Engineer: The surface to cover is a patch of strands, loops and a helix end, together with the C-terminal tail, on a PPC domain-containing protein from an unclassified Spiroplasma.

Target: MELREKGLDLIVYLNTGEEISKIINKIVREYKIIDAKVTGYGWLSFLEYGVLIENDPIFSQKNHLIELVTVGSLIGLVEEHEMKLMVSAATKKGQHIGEFINGTVVNEFSLTISIIKNDI

Starting minibinder: SDESDEQFKALFKKQYASTLKEQIAKLKKKAKTMDGKKRKELEKLIDDVEDAQDDVENGGFTDDEVDDFAKALSALRKFMRAVQ

Analyst: Binder helices 1 and 3 meet target Y31, I34, I115 and I120, amid charged neighbours. All structures and outcomes here are computed predictions, untested by experiment. Each candidate is compared with the parent, the best design so far.

Engineer: What does D5K+K14W+M80L do?

Analyst: Binder D5 has no stable partner, K14 rests on target L8, and M80 grazes I120. The candidate ranks better and becomes the parent. W14 spans target L8, I116 and K117, so its broad ring may help, though the swaps share the credit.

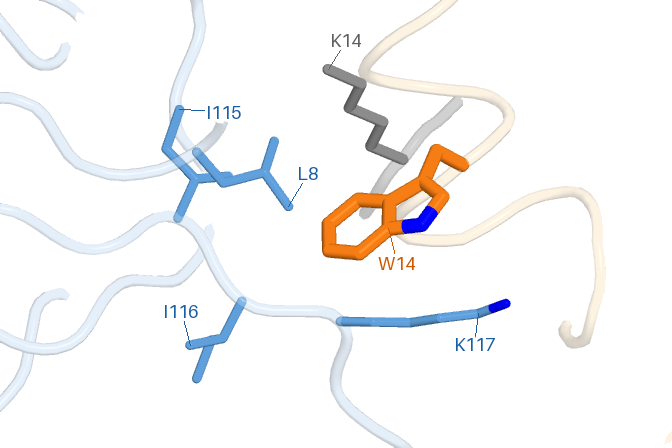
K14W beside target L8, I115, I116 and K117, with the old side chain gray, the new orange and the target blue. Each close-up shows one of several predicted models, with close polar atoms joined by dashes; the text counts only contacts that most of the models share.

Engineer: And Q15I+V66K+L73A?

Analyst: Q15 hydrogen-bonds to the target backbone at D35 and I116, V66 touches K32 and H81, and L73 meets E80 and I120. This ranks far worse, with no reliable placement. Isoleucine cannot make those bonds, and lysine may repel target K32.

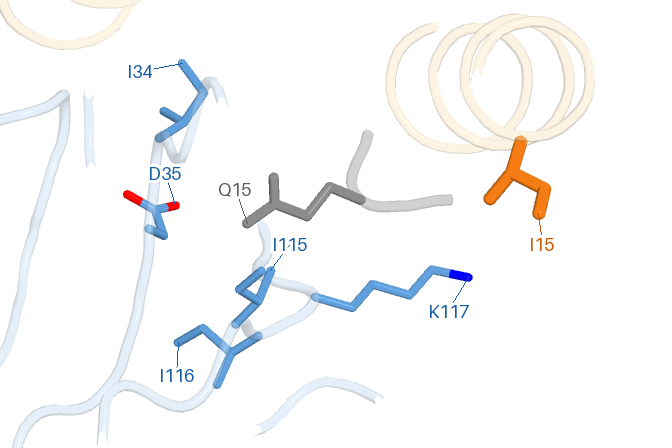
Q15I overlaid on the parent's pose, near target D35 and I116.

Engineer: How about F69E+L73Y+R77L?

Analyst: F69 covers target I34, L73 touches E80 and I120, and R77 forms salt bridges with D35 and E80. The ranking is far worse and the pose uncertain. Trading a positive charge for a negative one near target acids probably hurts.

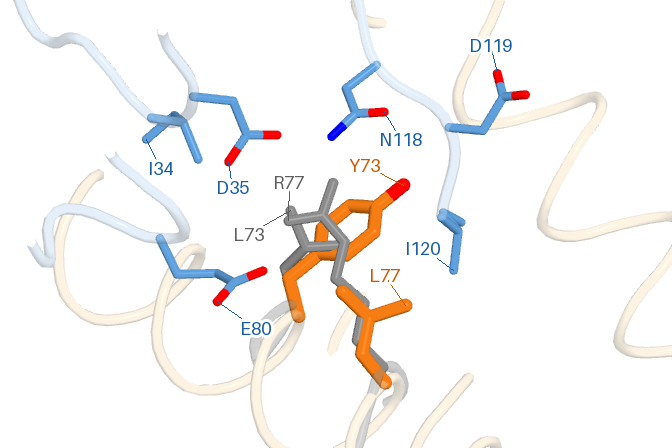
R77L+L73Y on the parent's pose, near target D35, E80 and I120.

Engineer: What happens with F8I+Q23F+D67S?

Analyst: F8 lies against target E30, Y31 and K32, Q23 bonds to D119 and I120, and D67 pairs with R29. It ranks far worse. No dependable pose emerges, perhaps because an aromatic contact and polar links go together.

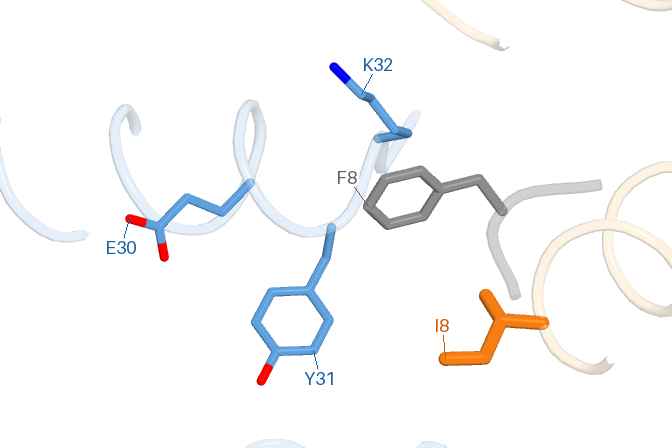
F8I on the parent's pose, beside target E30, Y31 and K32.

Engineer: And Y16A+A70V+L76D?

Analyst: Y16 touches target I34 and bonds to D35, A70 meets E80 and H81, and L76 contacts I120. This candidate ranks far worse and lacks a trustworthy pose. Losing the ring or placing an acid beside nonpolar I120 could explain it.

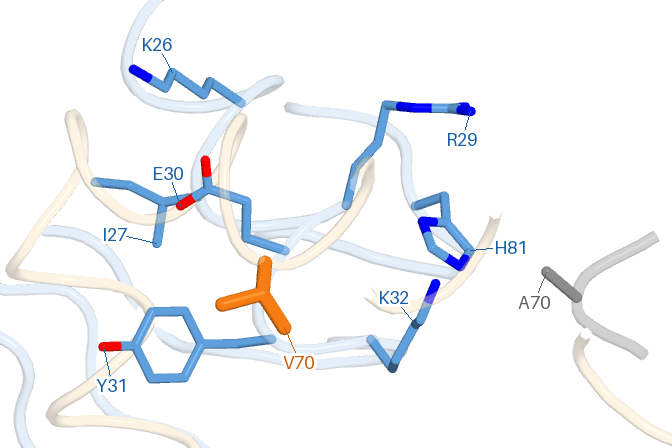
A70V on the parent's pose, near target R29, K32 and H81.

Engineer: Where does V66A+D67H+R81K land?

Analyst: V66 touches target K32 and H81, D67 pairs with R29, and binder R81 brushes target E79. It ranks worse, with its placement unresolved. Reduced packing and a lost salt bridge are plausible causes.

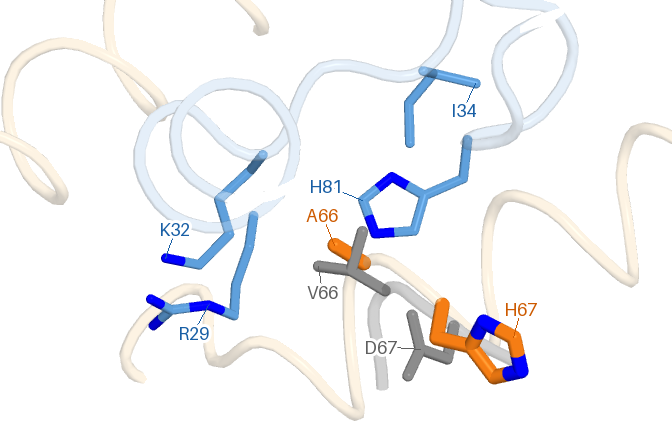
V66A+D67H with target R29, K32, I34 and H81.

Engineer: What about F12L+T19D+F69M?

Analyst: F12 has no lasting contact, T19 skims target K117, and F69 covers I34. Ranking far better, this becomes the parent. The binder shifts: L12 reaches target L8 and I115, D19 meets K117 and bonds to the N118 backbone, and M69 keeps I34. Binder K5 also gains a salt bridge to target E30. Replacing rigid rings may let the helices settle, but no swap is isolated.

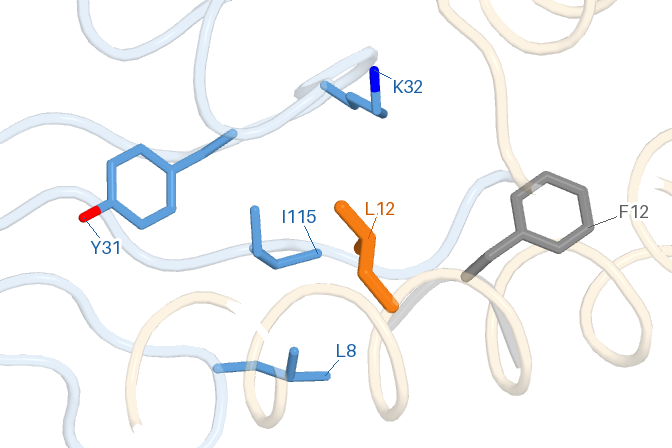
F12L near target L8 and I115, with the old binder laid onto the new pose.

Engineer: And Q15I+S74A+R77V?

Analyst: Q15 now only grazes the target, while S74 hydrogen-bonds to target E80 and R77 bridges D35 and E80. The result ranks far worse, without a credible pose. Those acids probably need the polar partners removed here.

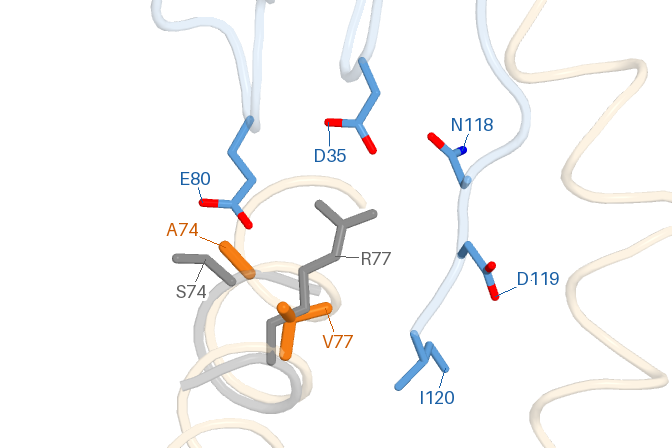
R77V+S74A on the parent's pose, near target D35, E80 and D119.

Engineer: What does F8M do alone?

Analyst: F8 now nestles among target E5, L8, L10, Y31 and I115. Methionine ranks worse. It retains only Y31, and binder L11 loses its contacts, suggesting that a flexible chain fills this site less well than a ring.

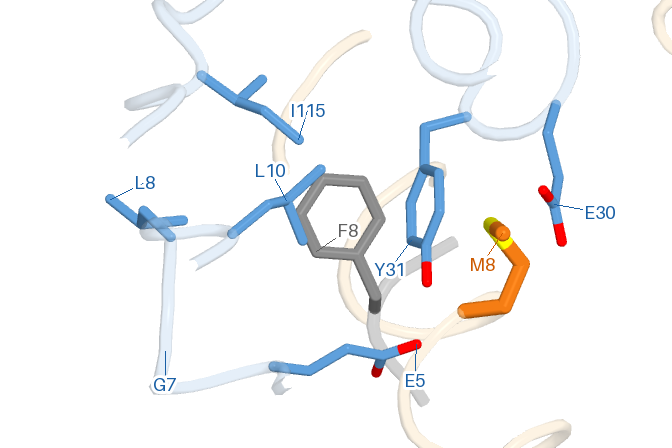
F8M among target L8, L10, Y31 and I115.

Engineer: And K5F+L11S+D63W?

Analyst: K5 touches target Y31 and pairs with E30, L11 covers G7 and L8, and D63 pairs with K32. This ranks far worse. F5 still meets target E30 and Y31, and W63 touches R29, K32 and H81, but S11 loses contact. The added bulk apparently cannot replace the salt bridges and leucine.

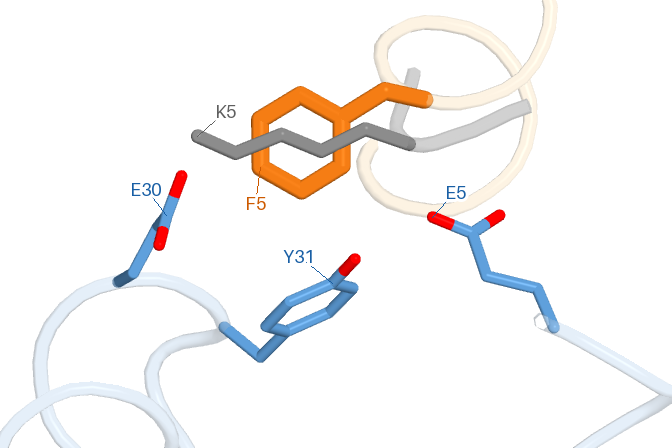
K5F beside target E5, E30 and Y31.

Engineer: How does K5P+D67E+R77L fare?

Analyst: All three form salt bridges: K5 to target E30, D67 to R29, and R77 to D35 and E80. It ranks far worse, with no convincing arrangement. Lost positive charges may be responsible, and proline could disturb helix 1.

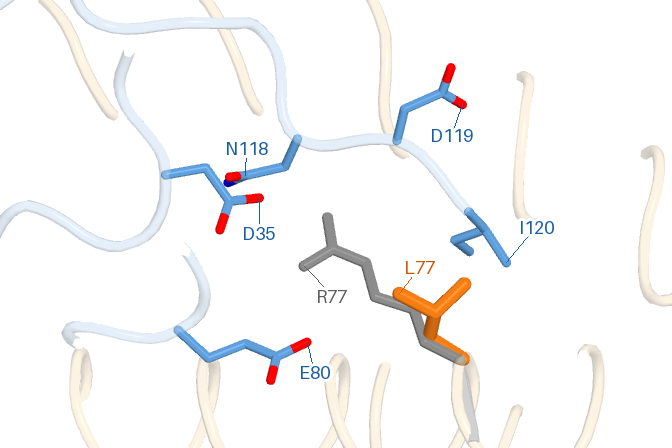
R77L on the parent's pose, near target D35 and E80.

Engineer: And L73Y by itself?

Analyst: L73 leans on target N118. Tyrosine ranks far worse, although it bonds to N118 and reaches I34 and I120. Binder L20 loses target I120, which hints at crowding, but the contacts do not explain so large a drop.

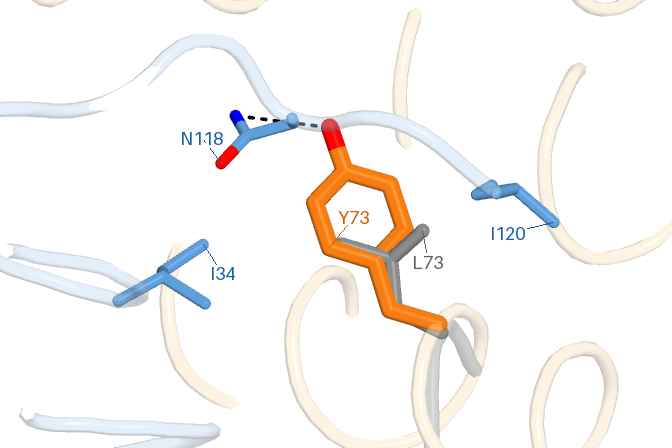
L73Y with target I34, N118 and I120.

Engineer: What about D19G+Q23V+L73P?

Analyst: D19 and Q23 hydrogen-bond to the backbone of the target's tail, and L73 touches N118 there. The candidate ranks far worse. G19 loses contact, V23 merely touches target I120, and P73 keeps N118. Besides the missing bonds, glycine and proline probably weaken the helices.

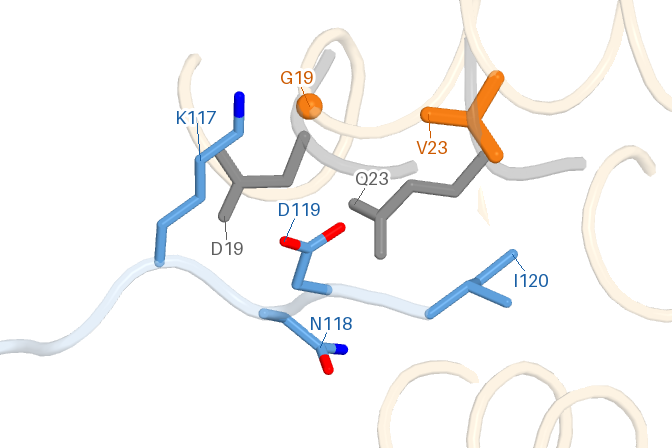
Q23V+D19G along target K117, N118, D119 and I120.

Engineer: And L12Y+D67H+M69H?

Analyst: L12 contacts target L8 and I115, D67 links to R29 and H81, and M69 covers I34. This ranks far worse. The pose moves, Y12 turns to target K32 and I34, H67 keeps only H81, and H69 disengages, as does binder K5. Rings at binder positions 12 and 69 may be incompatible with the parent's fit.

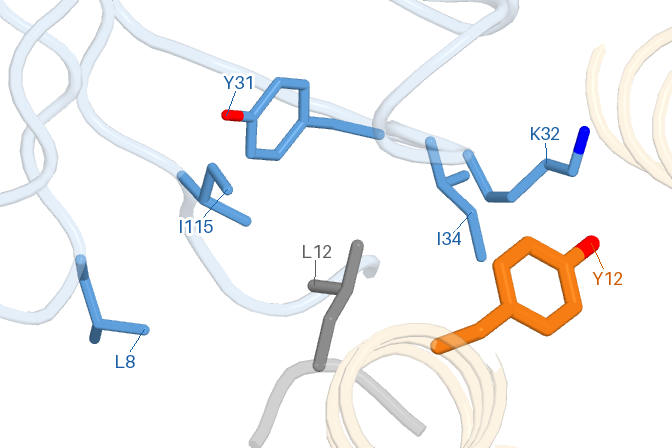
L12Y among target L8, K32, I34 and I115.

Engineer: What comes of L11K+Q23N+A70I?

Analyst: L11 covers target G7 and L8, Q23 bonds to the N118 and I120 backbone, and A70 meets I34 and H81. It ranks worse. I70 adds target E80, but K11 hardly makes contact and the shorter N23 loses the I120 bond, losses that may outweigh the gains.

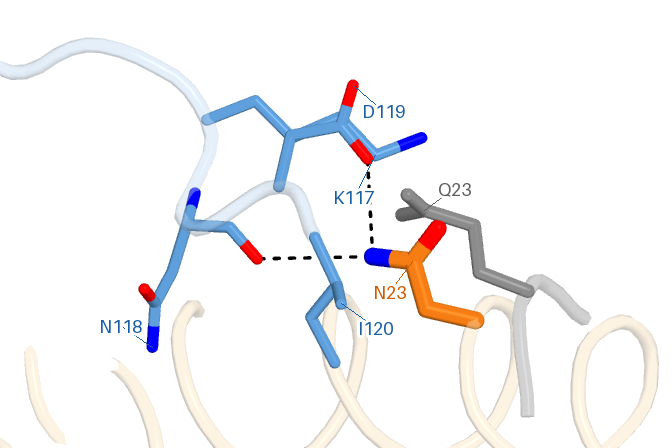
Q23N beside target N118, D119 and I120.

Engineer: And F8D?

Analyst: F8 occupies the largely nonpolar site around target L8, L10, Y31 and I115. With aspartate, the design ranks far worse. D8 sits near the like charge of target E5, the pose shifts, and binder K5 loses its partners. Repulsion probably compounds the lost packing.

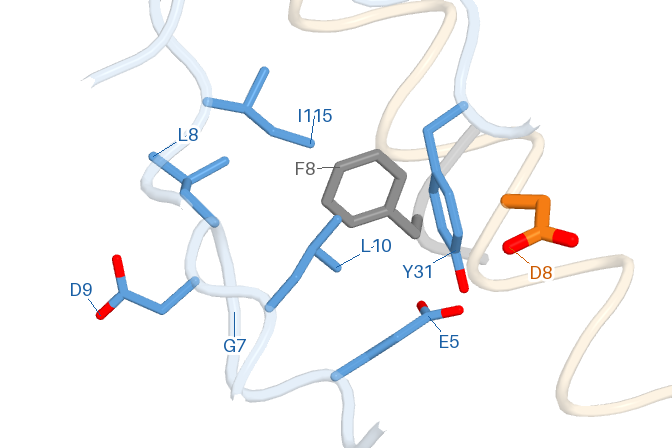
F8D near target E5, L8, L10 and Y31.

Engineer: How about L20F?

Analyst: L20 rests against target N118 and I120. The swap ranks far worse. F20 keeps only I120, binder L73 moves from target N118 to I34, and S74 loses its bond to E80. The larger ring seems to disrupt packing around the tail.

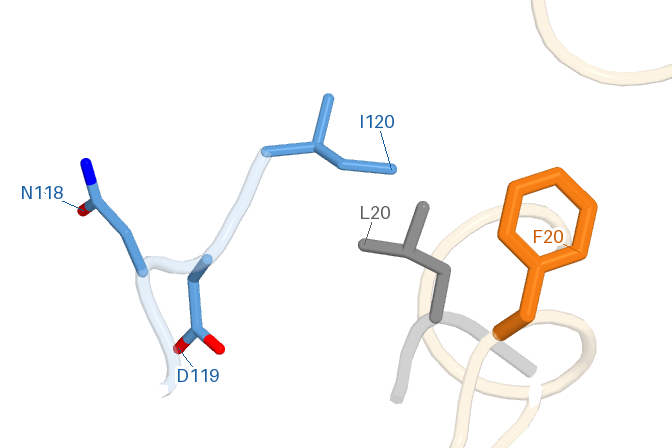
L20F beside target N118, D119 and I120.

Engineer: And K9L?

Analyst: K9 bonds to the backbone of target E30 but lies near positively charged K32. Leucine ranks better and is kept. L9 lies against target Y31 and K32, while binder L12 and F61 gain contacts with K32. Relieving repulsion while adding nonpolar contact is the likely benefit.

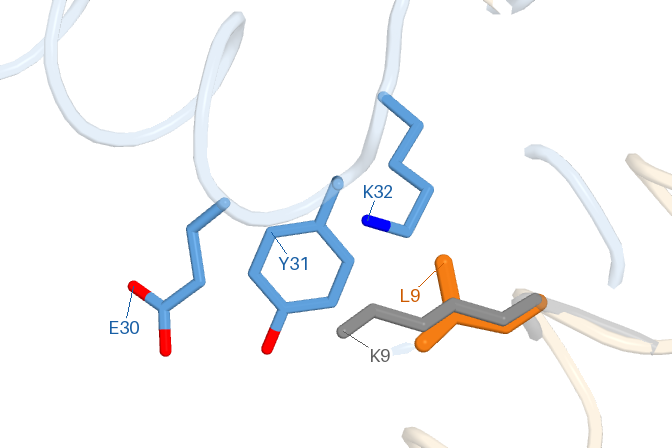
K9L with target E30, Y31 and K32.

Engineer: Which design is best overall?

Analyst: The one carrying D5K+K9L+F12L+K14W+T19D+F69M+M80L. It ranks far better than the start, with a confidently predicted interface.

Its sequence: SDESKEQFLALLKWQYASDLKEQIAKLKKKAKTMDGKKRKELEKLIDDVEDAQDDVENGGFTDDEVDDMAKALSALRKFLRAVQ

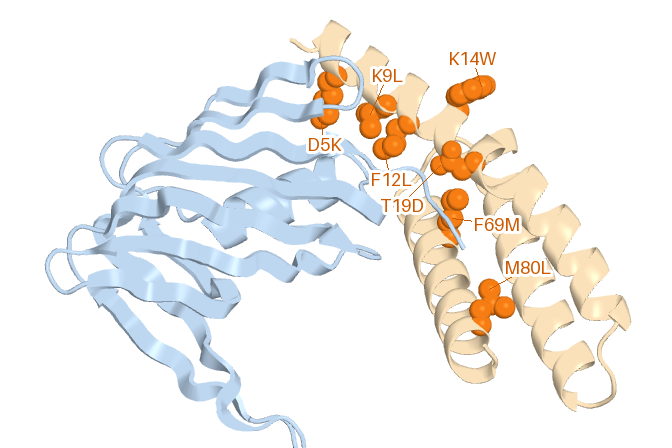
The final complex, with the target pale blue, the binder pale orange and changed side chains as orange spheres.

Engineer: So what does this target want from a binder?

Analyst: The predictions favor a nonpolar face on helix 1: a ring at F8, with leucines at 9, 11 and 12, covering the region around target L8, Y31 and I115. Binder Y16, V66, M69 and A70 surround target I34. Along the target's tail, they favor backbone hydrogen bonds from binder D19 and Q23, with leucines at 20 and 73. Complementary charges complete the interface: binder K5 with target E30, D63 with K32, and R77 with D35 and E80, though support for these polar links comes from combined swaps.

They disfavor an acid at binder position 8, lysine at 9, and bulky rings at 20 or 73, even where a ring adds contacts.